User: What is the target?

Expert: It is a Streptomyces protein containing a peptidoglycan binding-like domain, possibly represented here by that domain alone.

User: Where does my 91-residue minibinder meet it?

Target: MLREGDSGPEVVELQQRLTQLLQYIGVADGKYDAGLRRIVSSYQDQHDITGDPDGVYGENTRRDLESRTDEP

Starting binder: SKKEKEKFIKKVKKAIMKVVQKFEKEDPSLRSDEEFQEAEEEIAAALRKVLSMKSKDEVYESLMDFLEELAKDHPEIAEEIMDEVEKAYNS

Predicted structure:
């Protein structure tokens, strides 16, 4: 589960997968900042994802995103 | 044609992302600037919108219309993106 304030290689992978879908276009710097939080929240709304907190990359959001993208 | 559209979109996507990432690298404070991050989201949405268009010309017109509106609040990045879109369109 990733959220605002987190950093590291799992956040880089999240950013890279969102880039494949043109959801994220910034630097994949591995920092889960407020901008990334808004993008994850928007992604959850676009795909009607439930079960994860708003703007938090949990298991339900990860499952959906991984189903639409290739491993970077 | 469909192939011309897809080639143009590939060029434009690469060019636009390069410009956006250049701005963030030159001024890291933009990563925490709410208005700039909203503009980034709008740019990304504009790119997603053109994926469903029928032709290179429709893609170009849609992007240029969006960028003219973006330039009202974010002239520097909008102008750099416009330059790149025009270069890709004419190449």
């Amino acid at each position: 589960m990733l959220r605002e304030g987190d950093s590291g290689p799992e956040v880089v992978e999240l950013q890279q997968r969102l880039t494949q879908l043109l959801q994220y276009i910034g630097v994949a710097d591995g920092k889960y900042d407020a901008g990334l939080r808004r993008i994850v929240s928007s992604y959850q709304d676009q795909h009607d994802i439930t079960g994860d907190p708003d703007g938090v990359y949990g298991e339900n959001t990860r499952r959906d995103l991984e189903s639409r993208t290739d491993e970077p | 044609s469909k192939k011309e559209k897809e080639k143009f979109i590939k060029k434009v996507k690469k060019a636009i992302m390069k410009v956006v990432q250049k701005f963030e690298k030159e001024d890291p404070s933009l990563r925490s600037d709410e208005e700039f991050q909203e503009a980034e989201e709008e740019i990304a949405a504009a790119l997603r919108k053109v994926l469903s268009m029928k032709s290179k010309d429709e893609v170009y017109e849609s992007l240029m219309d969006f960028l003219e509106e973006l330039a009202k609040d974010h002239p520097e990045i909008a102008e750099e993106i416009m330059d790149e879109v025009e270069k890709a369109y004419n190449s």

Expert: The site spans the target's helical Thr19, Leu21, Ala34, Gly35, Arg38 and Ile39, and its loop residues Leu22, Gln23, Ile25, Gly26, Val27, Asp29 and Asp33. All structures and effects here are computed, so real binding may differ. Each design swaps binder residues in the best so far, called the reference.

User: Might the Lys18→Ala + Glu24→Gln variant bind more poorly?

Expert: No, it is predicted to bind better and becomes the reference. Position 18 has no steady contact either way. Gln24, like glutamate, lies against the target's Val27 and hydrogen-bonds to its backbone, while the binder's Gln37 gains a hydrogen bond to the target's Arg38. Neither swap can be credited alone.

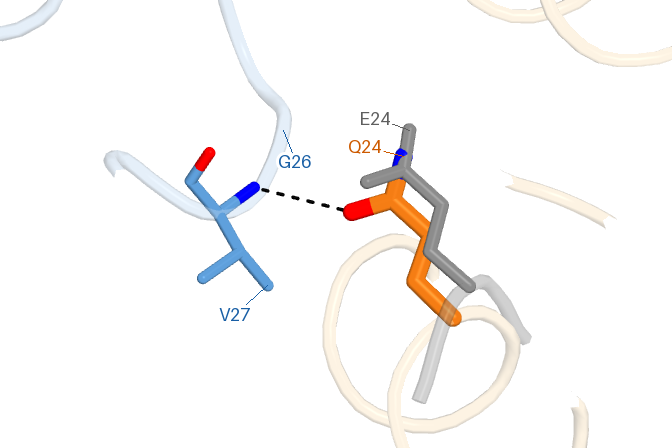
Glu24→Gln beside the target's Gly26 and Val27, with the old side chain gray, the new one orange and target residues blue. Dashes in these pictures mark polar contacts in a single prediction; the description keeps to bonds found in a majority of the models.

User: Suppose Gln24→Phe is introduced. What happens to binding?

Expert: Predicted binding drops sharply. Phenylalanine still touches the target's Val27, but its ring cannot form the backbone hydrogen bond. The binder's Gln21 also loses its bonds to the target's Ile25 and Gly26, suggesting that position 24 helps seat helix 1 along this loop.

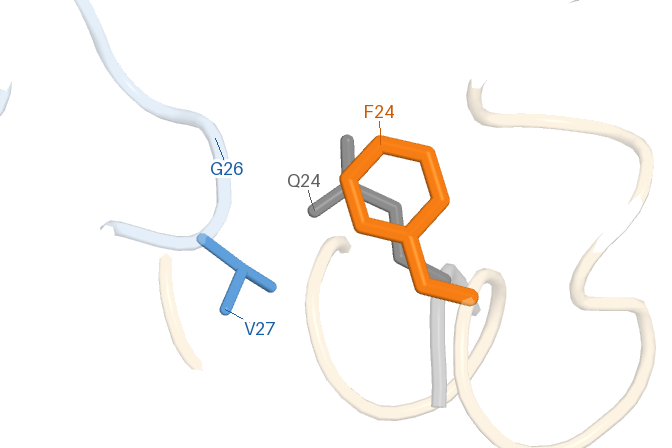
Gln24→Phe with the target's Gly26 and Val27.

User: Is Gln24→Arg likely to be harmful?

Expert: Yes, probably very harmful. Arginine only grazes the target's Tyr24, Gly26 and Val27, and the backbone bonds from binder positions 21 and 24 vanish. Polarity alone seems insufficient; glutamine's shorter reach may matter.

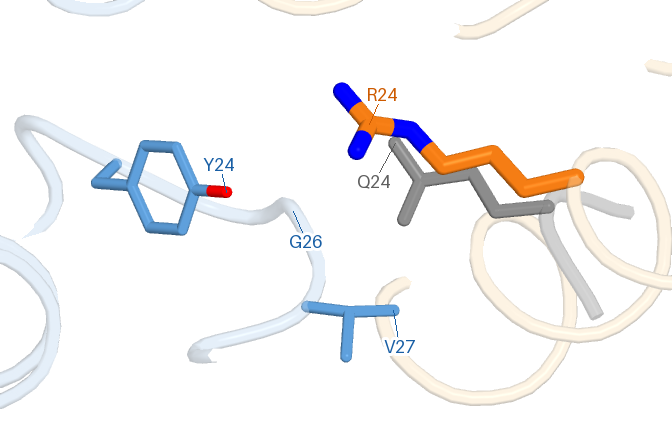
Gln24→Arg with the target's Tyr24, Gly26 and Val27.

User: What consequence does Val20→Thr + Lys25→Glu have?

Expert: Binding is expected to weaken. Val20 rests on the target's Ile25, which the more polar threonine hardly reaches, and Glu25 gives up lysine's contact with the target's Val27. The binder's Gln21 loses its backbone bonds too. Either swap could be responsible.

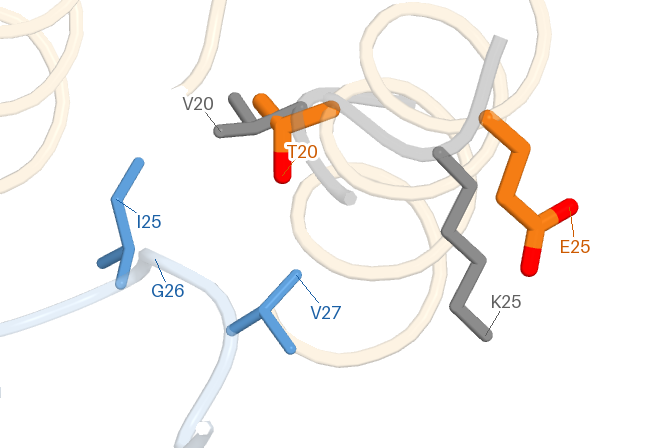
Val20→Thr + Lys25→Glu with the target's Ile25, Gly26 and Val27.

User: Might Arg31→Ile + Asp33→Asn reduce binding?

Expert: Yes, much poorer binding is expected. Arg31, in binder helix 2, forms a salt bridge with the target's Asp29, which uncharged isoleucine cannot replace. Binder position 33 has no steady contact before or after, so the lost bridge is the likelier cause.

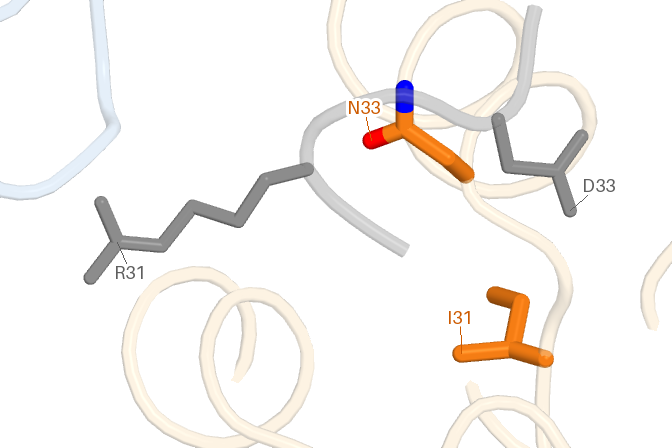
Arg31→Ile + Asp33→Asn, with the old binder laid onto the new pose and no target residue close enough to draw.

User: What happens with Glu38→Leu?

Expert: Predicted binding increases, and this design becomes the reference. In binder helix 3, glutamate only brushes the target's Arg38, whereas leucine settles against it. Arginine has a hydrocarbon stem beneath its charged tip, which may explain why a nonpolar neighbour suits it.

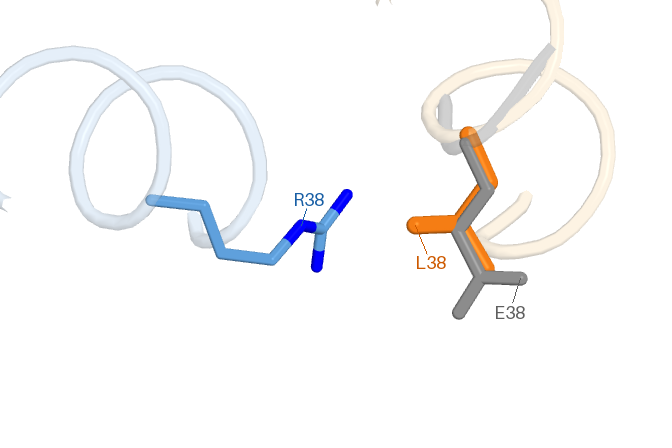
Glu38→Leu beside the target's Arg38.

User: Is Gln21→His likely to hurt?

Expert: No, it is likely neutral, so the reference stays. Histidine, also able to donate and accept hydrogen bonds, keeps glutamine's bonds to the backbone of the target's Ile25 and Gly26. The binder's Val20 and Lys25 contacts and Arg31 salt bridge drop out without evident cost, so a lost contact is not always decisive.

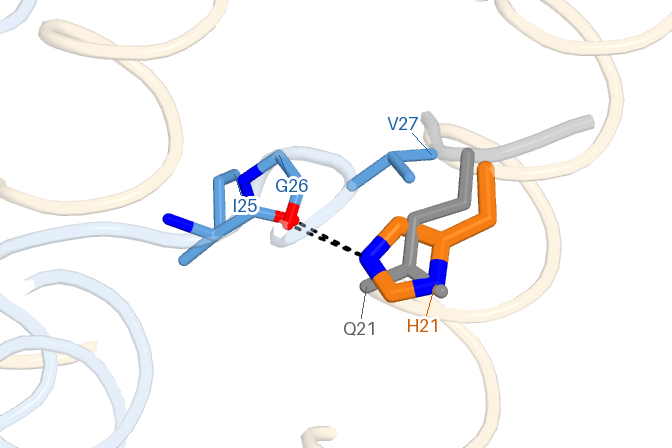
Gln21→His with the target's Ile25, Gly26 and Val27.

User: How does Gln24→Leu + Gln37→Asn affect binding?

Expert: It is predicted to become much weaker. Leucine, like phenylalanine, touches the target's Val27 without bonding to its backbone. Gln37 hydrogen-bonds to the target's Asp33 and Arg38, while the shorter asparagine merely rests on the target's Gly35. Both losses may contribute.

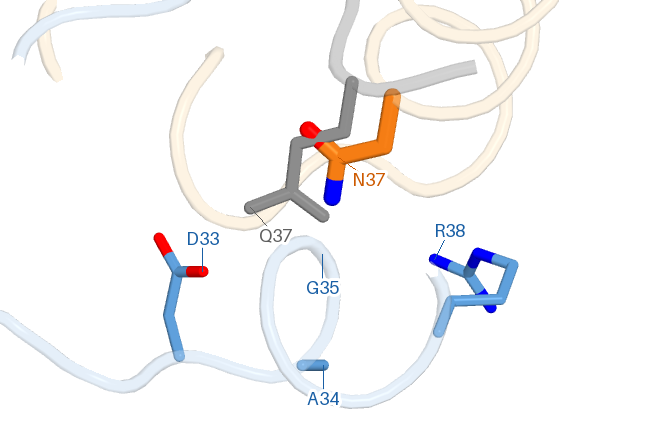
Gln37→Asn with the target's Asp33, Ala34, Gly35 and Arg38.

User: Might the Val20→Glu + Gln37→Arg variant bind more poorly?

Expert: Yes, far poorer binding is expected. The binder cannot be placed reliably, so the new contacts are unknown. Plausibly, glutamate is unwelcome beside the target's hydrophobic Ile25, or arginine is repelled by the target's Arg38.

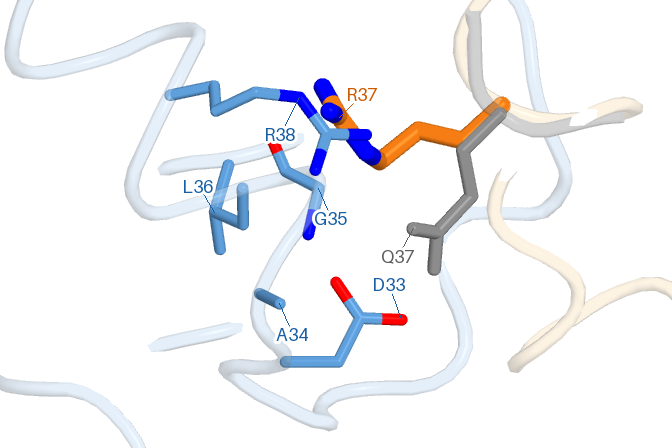
Gln37→Arg laid onto the reference pose, with the target's Asp33, Gly35 and Arg38.

User: Suppose Glu34→Asp + Leu47→Met is introduced. What happens?

Expert: Predicted binding decreases. Either acid at position 34 only skims the target's Arg38, and methionine lies on the target's Leu22 as leucine does. The contacts leave this decline unexplained.

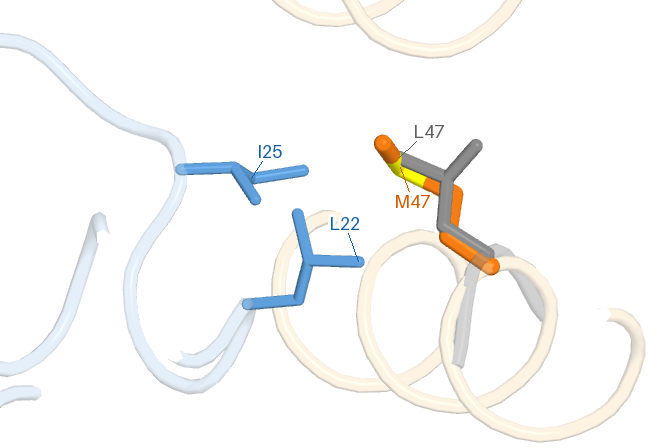
Leu47→Met with the target's Leu22 and Ile25.

User: Is Ala44→Met + Leu51→Pro likely to be harmful?

Expert: Yes, probably severely. Alanine touches only the target's Ile25, while methionine spreads across Leu22, Gln23, Tyr24 and Ile25. Proline loses Leu51's contact with the target's Leu22, and the binder's Leu38 leaves the target's Arg38. Methionine may crowd the interface, or proline may distort helix 3.

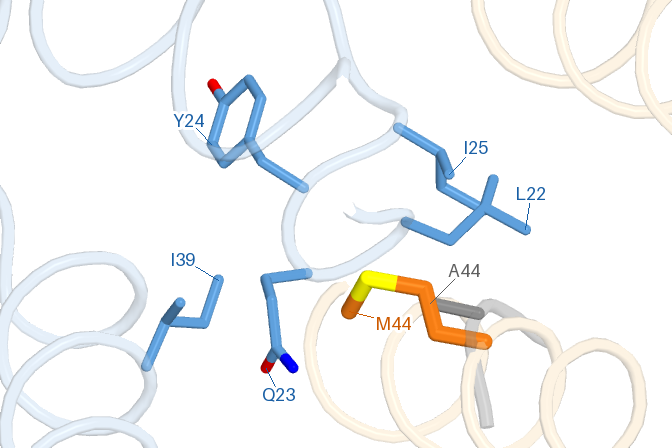
Ala44→Met with the target's Leu22, Gln23, Tyr24, Ile25 and Ile39.

User: What consequence does Gln24→Ser + Arg31→Pro have?

Expert: Modelled binding becomes much weaker, and no dependable arrangement emerges. Serine may be too short for glutamine's bond to the target's Val27, while proline cannot form a salt bridge with the target's Asp29 and could disrupt helix 2.

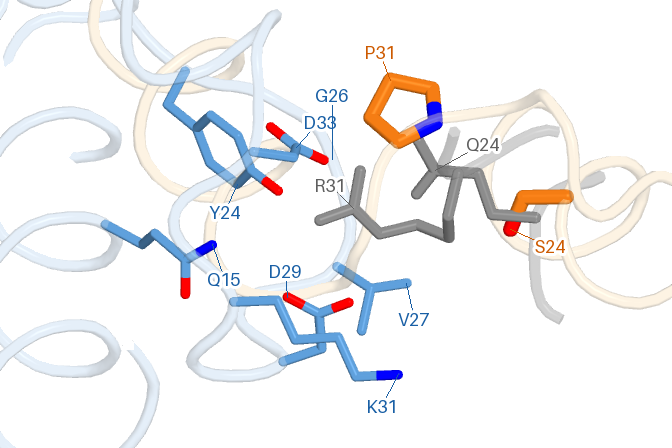
Gln24→Ser + Arg31→Pro laid onto the reference pose, with target residues including Val27, Asp29 and Asp33.

User: Might Arg31→Leu + Leu51→Ile weaken binding?

Expert: Yes, a large loss is expected. Leu31 makes no lasting contact in place of the bridge to the target's Asp29. Isoleucine, which branches nearer the backbone than leucine, scarcely reaches the target's Leu22, and the binder's Met17 leaves the target's Thr19. The two swaps' effects cannot be separated.

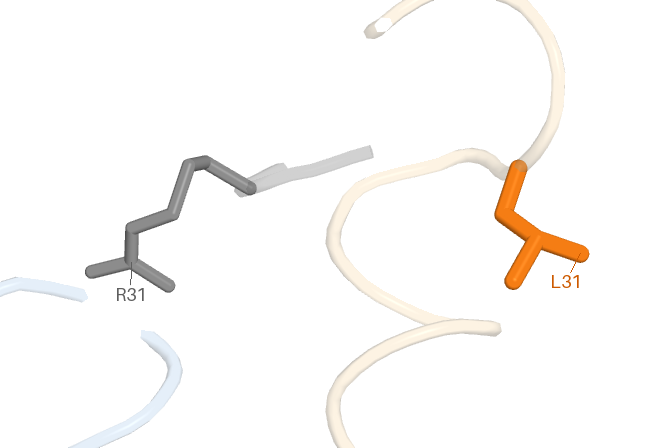
Arg31→Leu, with the old binder laid onto the new pose and no target residue close enough to draw.

User: What happens if Met17→Glu is introduced?

Expert: Predicted binding falls steeply. Methionine, in helix 1, spans the target's Thr19 and Ile25; glutamate keeps only Ile25, and the binder's Gln21 loses its bond to that residue's backbone. This patch seems to prefer a long, nonpolar side chain.

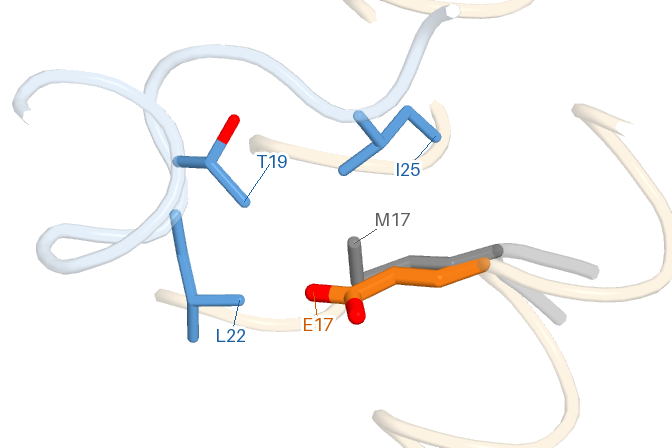
Met17→Glu with the target's Thr19, Leu22 and Ile25.

User: Is Met17→Ile + Arg31→Met likely to be harmful?

Expert: Yes, likely very harmful. Isoleucine is nonpolar but shorter, and it too keeps the target's Ile25 while missing Thr19. Met31 cannot pair with the target's Asp29. New contacts from the binder's Glu40 to the target's Ile25 and Gly26 apparently do not compensate.

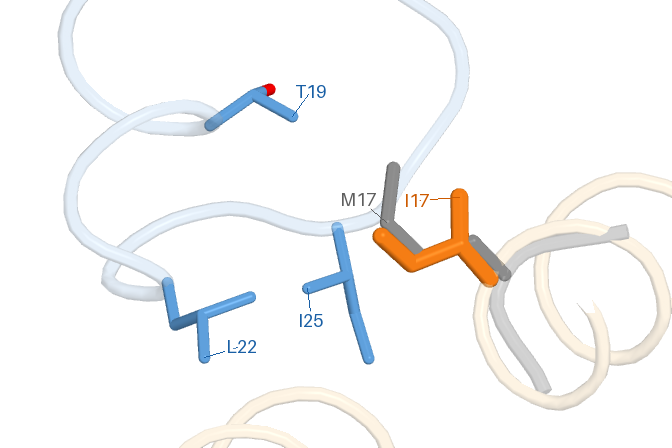
Met17→Ile with the target's Thr19, Leu22 and Ile25.

User: What consequence does Asn90→Leu have?

Expert: Binding is expected to stay about the same, so the reference stands. Position 90, in helix 5, has no steady target contact with either side chain.

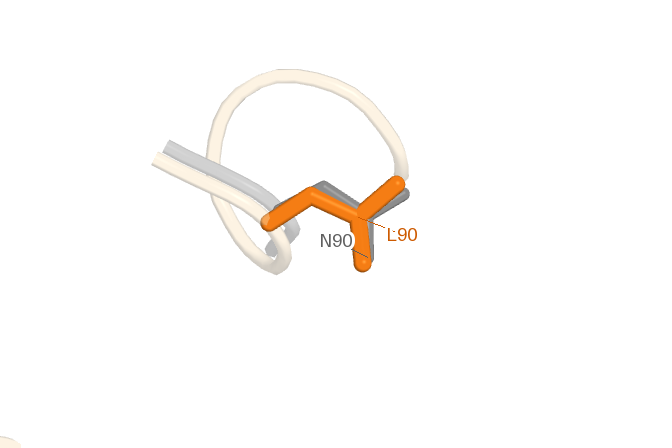
Asn90→Leu, with no target residue close enough to draw.

User: Which design is best overall?

Expert: The one carrying Lys18→Ala + Glu24→Gln + Glu38→Leu. It is predicted to bind better than the starting binder, with a confidently modelled interface.

Final binder: SKKEKEKFIKKVKKAIMAVVQKFQKEDPSLRSDEEFQLAEEEIAAALRKVLSMKSKDEVYESLMDFLEELAKDHPEIAEEIMDEVEKAYNS

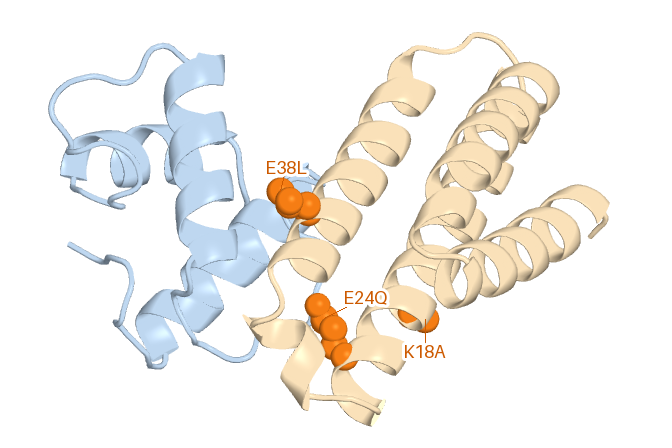
The final complex, with the target pale blue, the binder pale orange and side chains that differ from the start as orange spheres.

User: What does this target want from a binder?

Expert: The predictions favor nonpolar cover for the target's Leu22 and Ile25, supplied by the binder's Met17, Val20, Ile43, Ala44, Leu47 and Leu51. Met17 also reaches the target's Thr19, and the binder's Arg48 bonds to the backbone of the target's Leu22.

Along the target's Ile25 to Val27, they favor side chains that hydrogen-bond to the backbone: glutamine or histidine at binder position 21, and glutamine at 24. Around the target's Arg38, they favor the binder's Leu38, alongside Gln37's hydrogen bonds and Glu41's salt bridge. The binder's Arg31 also looks worth keeping opposite the target's Asp29.

They argue against phenylalanine or arginine at binder position 24 and glutamate at 17. Less certainly, since these swaps come only in pairs, avoid losing the charge at 31, polar residues at 20, a different reach at 37, bulk at 44 and proline within the helices.